# Tuning a helical minibinder against a QdtA cupin domain

The target is a sugar 3,4-ketoisomerase QdtA cupin domain-containing protein from Adhaeribacter, and the binder is a 63-residue pair of helices.

Target sequence: MLEPRIWEPEPVLFAADFAGDKNRGYLVSTQQAANLPFTIRRVFWSFGMREDLNKGEHAHRLDQKILVALQGQVVIQTETTQIRQFNLDSPFQALYVPALCWIKLRYSPASILLAFSSTDYAEADYIRNYAEFKQLRQLRNL

Starting design: NDESEEELAELMERFSELAQQVIDVSRKLHETDDPEEKKELQQQMNSIMQQIIAVAKEIAKRQ

Computed backbone of the complex, before any changes:
Amino acid sequence: MLEPRIWEPEPVLFAADFAGDKNRGYLVSTQQAANLPFTIRRVFWSFGMREDLNKGEHAHRLDQKILVALQGQVVIQTETTQIRQFNLDSPFQALYVPALCWIKLRYSPASILLAFSSTDYAEADYIRNYAEFKQLRQLRNL
Amino acid sequence: NDESEEELAELMERFSELAQQVIDVSRKLHETDDPEEKKELQQQMNSIMQQIIAVAKEIAKRQ
């Protein structure tokens, strides 16, 4: 039995079997899906990129996400207390992004990013001003 | 052309159907306490994700 996953207020890269290769990992995917920290409310994707583009530059007040690169490479820079960088270049890995985590994304050409969200889309949940993001984290002792 | 547009539309519709299945299975996984039902739902989720990957790759070919 796999160990329980503890979801922290920090981004976490973890092994995912969402892409499923019969030879490589049905068991791992089964356990990961059972242990997600939220019920999925929204699924969306990003594709059609012809060149590298910088995307994101926001945080969410409440929304949590799981991100998977289905094809190509997506580089994700996260900021909570620390700035970290994650390279999603395999459908066998996923990035958990908590609330109050600032992100910037860069897509490779022809990449496809799948996202699972814990809440429905709400513009009020976005923090698009970086100074506001930093202030909010300080007010909450994060 | 019309045939290429119809193929892409069908793939996008299929992706949307699979996305809804992810949402439904995720909800059921969080609602159930039955270990056998949980195992079956986990297997369903894995299968749905494999189909999403296949559909996404087909969409990418038409870029």

Both helices lie across a largely hydrophobic sheet. From helix 1, M12 and F15 cover target W45, while A19, V22 and I23 surround target V43 and S26 hydrogen-bonds to the backbone of target I40. From helix 2, M49 rests against target F18, L114 and F116. All structures and changes in binding here come from computation, not experiment.

## 1. A19L+K57L

Carrying A19L+K57L, the modelled complex appears less stable than the starting one. Binder A19 sits against target V43, whereas K57 only grazes target Q71. The mutant cannot be placed reliably; leucine may overfill the alanine's space, though neither substitution is tested alone.

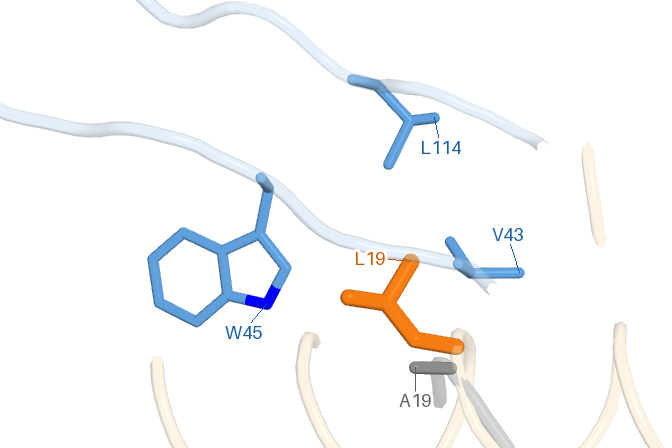
A19L beside target V43, W45 and L114, with the old side chain gray, the new one orange and the target's residues blue. The close-ups each come from a single predicted structure, whose polar contacts are dashed; the text follows the consensus of the predictions, so the two can differ.

## 2. M12I+S26V+H30L

With M12I+S26V+H30L in place, predicted binding is weaker than for the starting design. The original residues meet target W45, I40 and T39, respectively, and no clear arrangement emerges without them. Valine lacks serine's hydroxyl, so losing the hydrogen bond to the target backbone is one plausible cost.

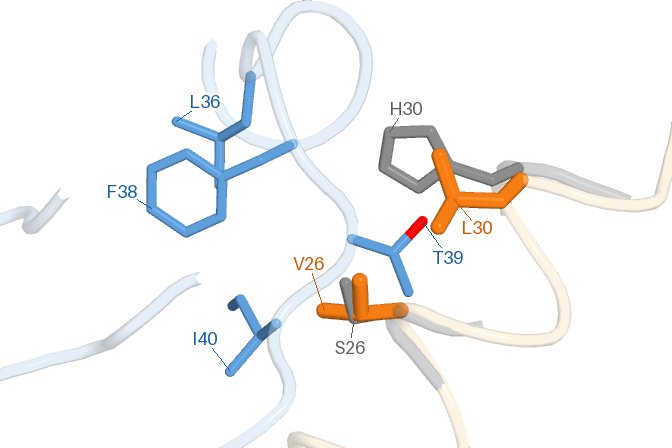
H30L and S26V, overlaid on the earlier pose, near target L36, F38, T39 and I40.

## 3. Q21E+V22L+M49I

With Q21E+V22L+M49I, the binder is expected to bind much as before. L22 trades target V43 for I40, I49 loses target L114, and both keep target F116. Binder position 21 stays unengaged. The hydrophobic patch seems to accept these conservative swaps, but they are not kept.

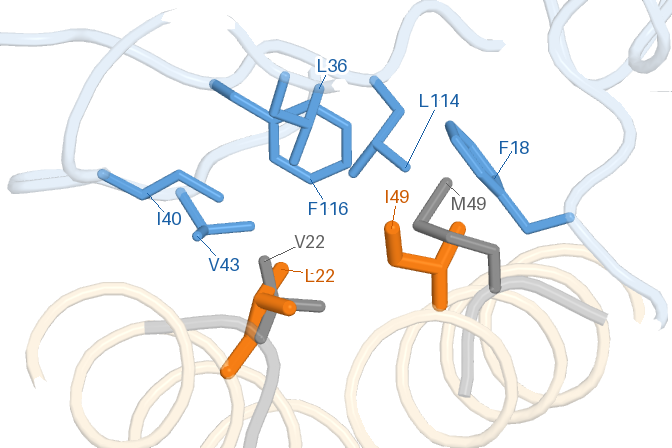
V22L and M49I among target F18, L36, I40, V43, L114 and F116.

## 4. S16F+I23E+R27N

Carrying S16F+I23E+R27N, the complex is predicted to be less stable than the starting one. Of the original residues, only I23 is well seated, against target R41 and V43. The mutant's position is uncertain, but a carboxylate beside valine, or a bulky ring at binder position 16, could be responsible.

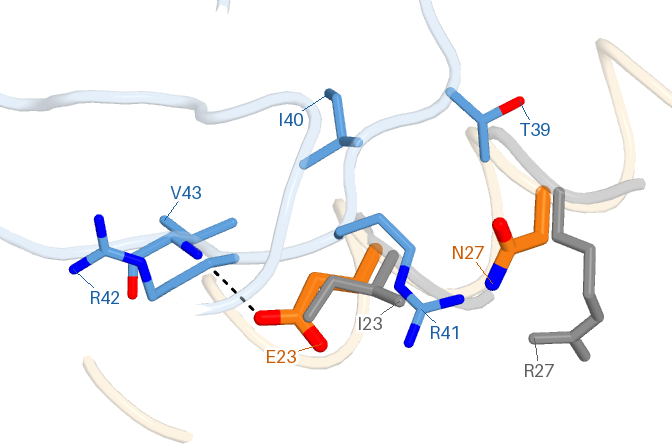
I23E and R27N along target T39 through V43.

## 5. F15L+K38L+A60L

With F15L+K38L+A60L in place, computed binding about matches the starting design, which stands. L60 reaches target Q71 and A110 as well as I112, but L15 gives up target L114, and binder M12 leaves target W45. Binder position 38 stays clear. Gains and losses may cancel.

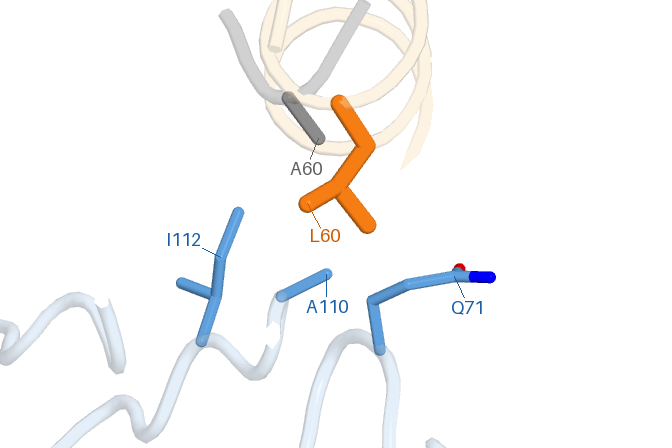
A60L beside target Q71, A110 and I112.

## 6. I53K+Q63N

With I53K+Q63N, the binder is predicted to hold the target about as avidly, and neither is retained. K53 exchanges target A19 and L70 for P91, while N63 loosens from target F47. Lysine's aliphatic stem can probably still lie against a loop.

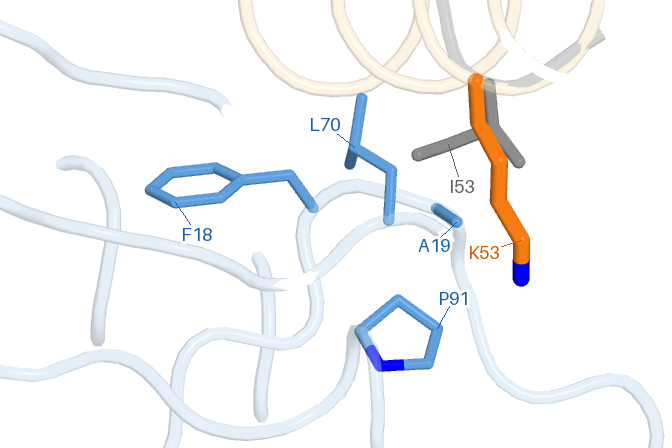
I53K near target F18, A19, L70 and P91.

## 7. M49I+Q50R

Carrying M49I+Q50R, the modelled complex appears as stable as the starting one, still the best design so far. I49 again keeps target F18 and F116 but loses L114, and R50 only brushes target G20, where glutamine rested. Neither original contact seems essential.

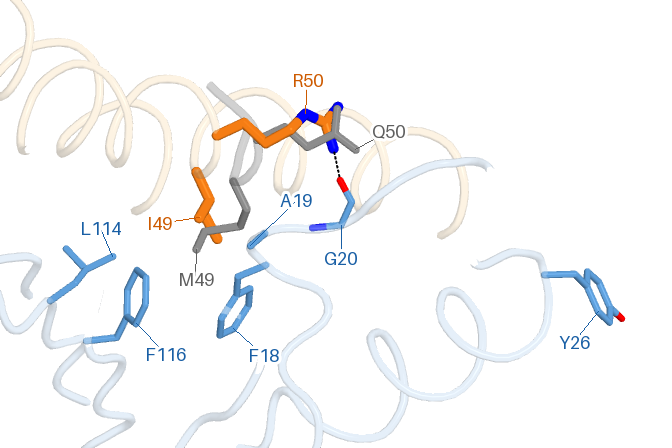
M49I and Q50R with target F18, A19, G20, Y26, L114 and F116.

## 8. A19D+K57V

With A19D+K57V in place, predicted binding is weaker than for the starting design. No dependable model results, but aspartate would bring charge against target V43. Both replacements of binder A19 suggest a preference for something small and nonpolar, although K57 changes each time too.

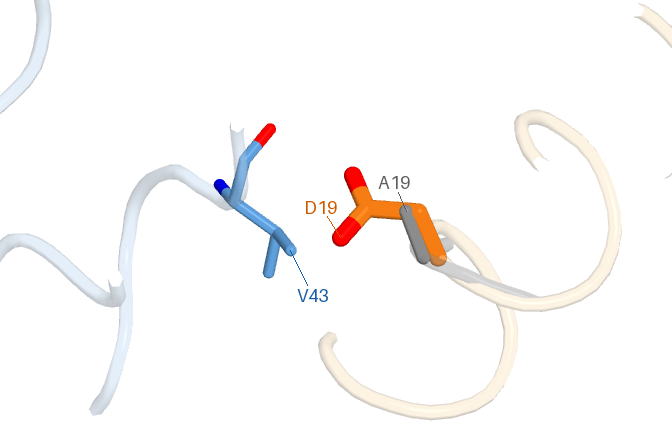
A19D, overlaid on the earlier pose, next to target V43.

## 9. M12H+S16A

With M12H+S16A, the binder is predicted to bind far more avidly and becomes the best design so far. Where methionine simply lay against target W45, H12 hydrogen-bonds to it and leans on target F47. A16 now lightly touches target W45, and binder F15 and I52 pick up target L70. A polar ring plausibly suits this aromatic corner, though the substitutions share the credit.

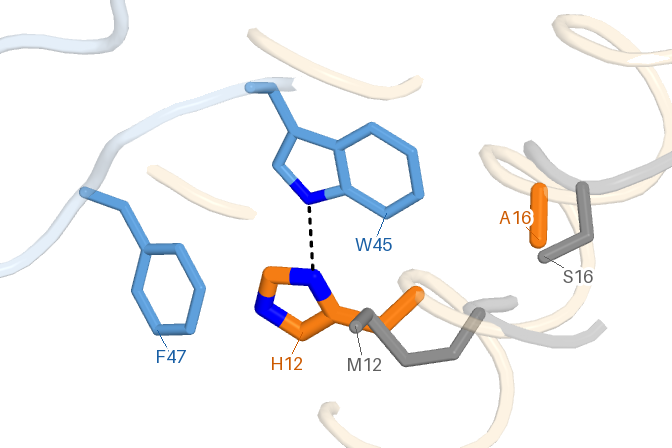
M12H and S16A beside target W45 and F47.

## 10. L29F+M45S

Carrying L29F+M45S, the modelled complex appears far less stable than mutant 9. Neither original residue touches the target consistently, and the mutant finds no convincing placement, so the contacts do not explain the loss.

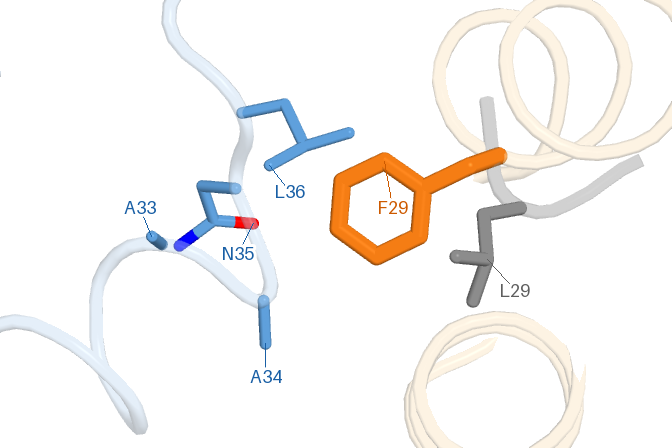
L29F near target A33, A34, N35 and L36.

## 11. M45F+S47A+Q50M

With M45F+S47A+Q50M in place, predicted binding is stronger than for mutant 9, and all three are carried forward. Previously unengaged, binder position 45 now sets a ring among target F18, A33, I40 and F116. M50 covers target F18, A19 and F92, where glutamine hardly reached, while A47 stays clear. Burying more hydrophobic surface around target F18 is the likely benefit.

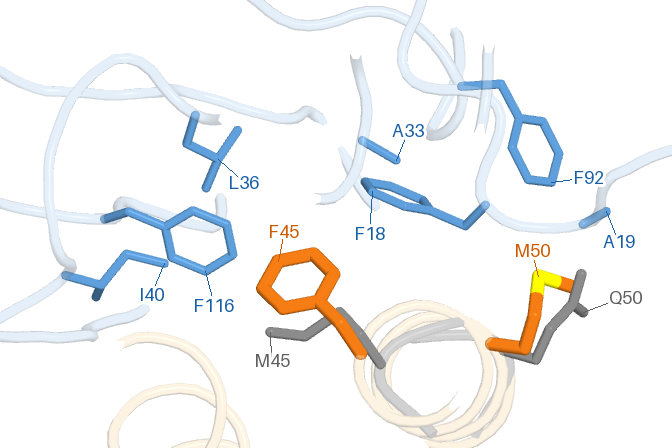
M45F and Q50M among target F18, A19, A33, L36, I40, F92 and F116.

## 12. A16S+I23A

With A16S+I23A, the binder is expected to bind far less avidly than mutant 11. A23 meets target R41 instead of V43, A16's light touch on target W45 disappears, and the binder shifts, with H12 losing target W45 and F47. Either substitution might unseat helix 1.

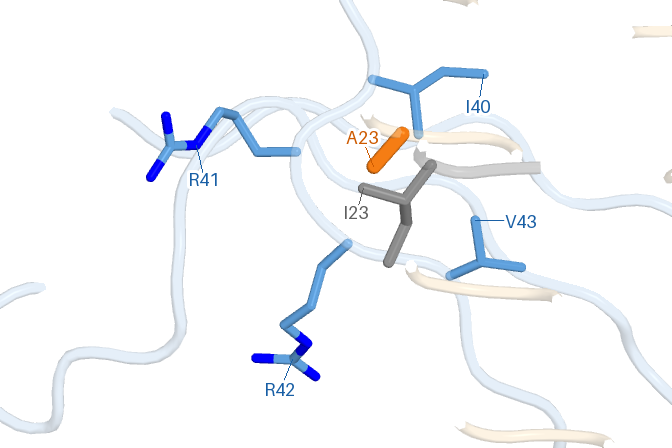
I23A beside target I40, R41, R42 and V43.

## 13. S26E+F45N+Q63R

Carrying S26E+F45N+Q63R, the complex is computed to be far less stable than mutant 11. Its geometry is unresolved. Glutamate is probably a poor partner for the backbone of target I40, and asparagine a poor filler for the hydrophobic site of binder F45. Binder Q63 had only glancing contacts to lose.

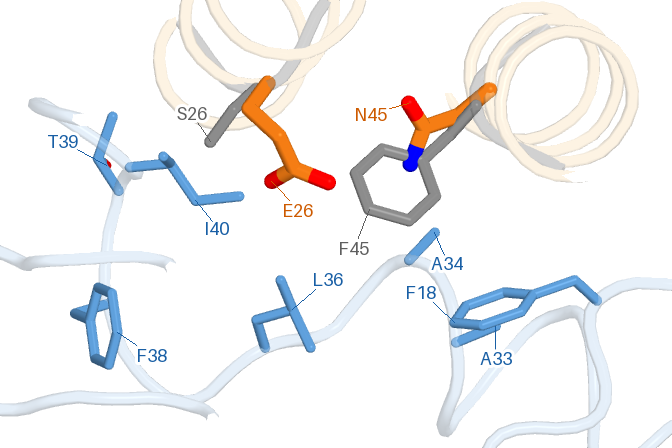
S26E and F45N, overlaid on the earlier pose, near target F18, A33, T39 and I40.

## 14. F15W+V22A+A60R

With F15W+V22A+A60R in place, predicted binding is far weaker than for the best design so far. No trustworthy structure shows why. W15 could crowd target W45, L70 and L114, A22 could leave a gap over target F116, and R60 brings bulk and charge beside target Q71.

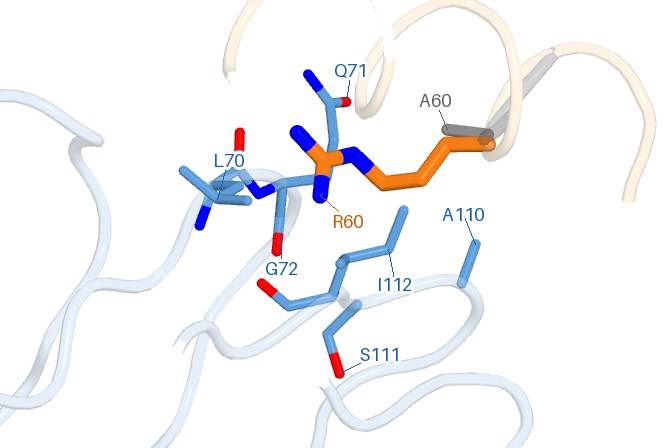
A60R, overlaid on the earlier pose, near target L70, Q71, A110 and I112.

## 15. H12M+Q42M+M50I

With H12M+Q42M+M50I, the binder is predicted to bind far less avidly. M12 still touches target W45 but forfeits the hydrogen bond and target F47, while I50 lets go of target F18, A19 and F92. M42 gains target A33, apparently too little to offset the loss of contacts acquired in mutants 9 and 11.

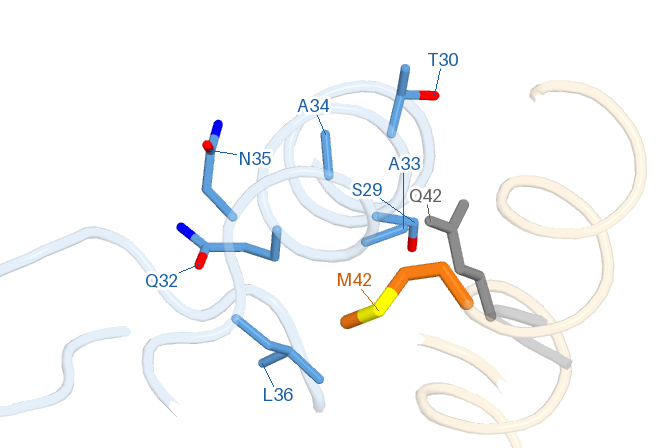
Q42M near target T30, A33 and A34.

## 16. R27K+N46H

Carrying R27K+N46H, the modelled complex appears as stable as mutant 11, which stands. H46 keeps target F18 and adds a hydrogen bond to the backbone of target D17; K27, like arginine, skims target T39. Meanwhile F45 loses target I40 and M50 loses target F92, perhaps cancelling the gain.

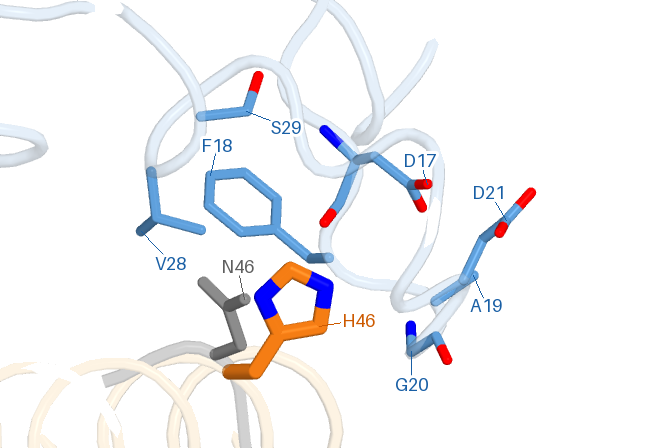
N46H beside target D17 through D21, V28 and S29.

## 17. F45Y+M49W+Q63I

With F45Y+M49W+Q63I in place, computed binding is far weaker than for mutant 11. Binder F45 and M49 both sit against target F18 and F116, whereas Q63 is peripheral. Adding a hydroxyl and an indole may overfill that shared site, though the mutant cannot be positioned with confidence.

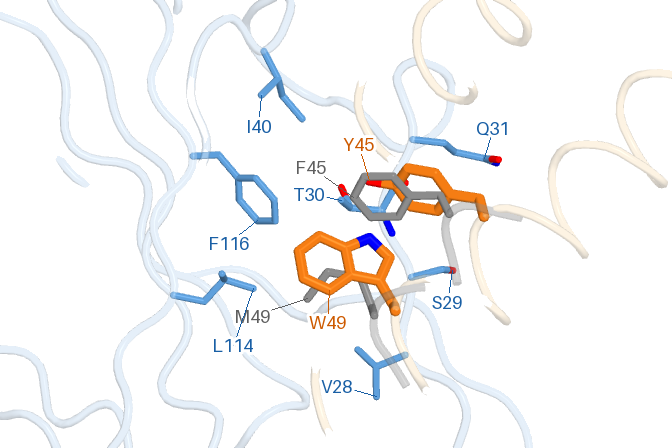
F45Y and M49W near target V28 through Q31, I40, L114 and F116.

## 18. E7K+N46G

With E7K+N46G, the binder is expected to bind more avidly than mutant 11, and both are kept. Binder position 7 has no lasting contact before or after, and G46 retains only a trace of asparagine's contact with target F18. The contacts leave this gain unexplained.

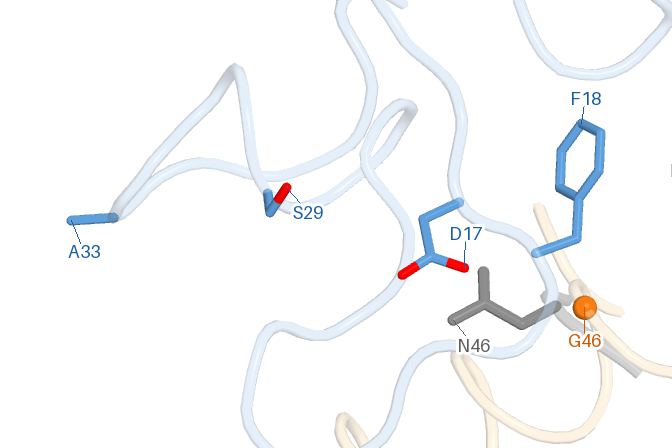
N46G near target D17, F18, S29 and A33.

## The final design

Mutant 18 is the best overall. It carries E7K+M12H+S16A+M45F+N46G+S47A+Q50M and is predicted to bind far more strongly than the starting design.

Final sequence: NDESEEKLAELHERFAELAQQVIDVSRKLHETDDPEEKKELQQQFGAIMMQIIAVAKEIAKRQ

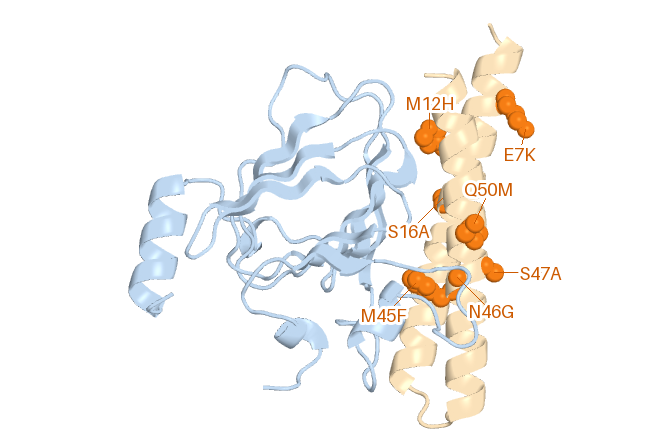
The final complex, with the target pale blue, the binder pale orange and side chains that differ from the start as orange spheres.

## What this target wants

The predictions favor a fitted hydrophobic face with hydrogen bonds at its edges. On helix 1, that means histidine at 12 against target W45 and F47, paired with alanine at 16, and serine at 26 for the backbone of target I40. Between them, F15, a small A19 and aliphatic V22 and I23 cover the sheet. On helix 2, they favor phenylalanine at 45 and methionine at 50 around target F18, with methionine at 49, where isoleucine is tolerated in the starting design.

What to avoid is less certain, because the substitutions come in groups. The predictions lean against charge at binder positions 19, 23 and 26, alanine at 22 or 23, polar groups at 45, and extra bulk at 15, 19 or 49.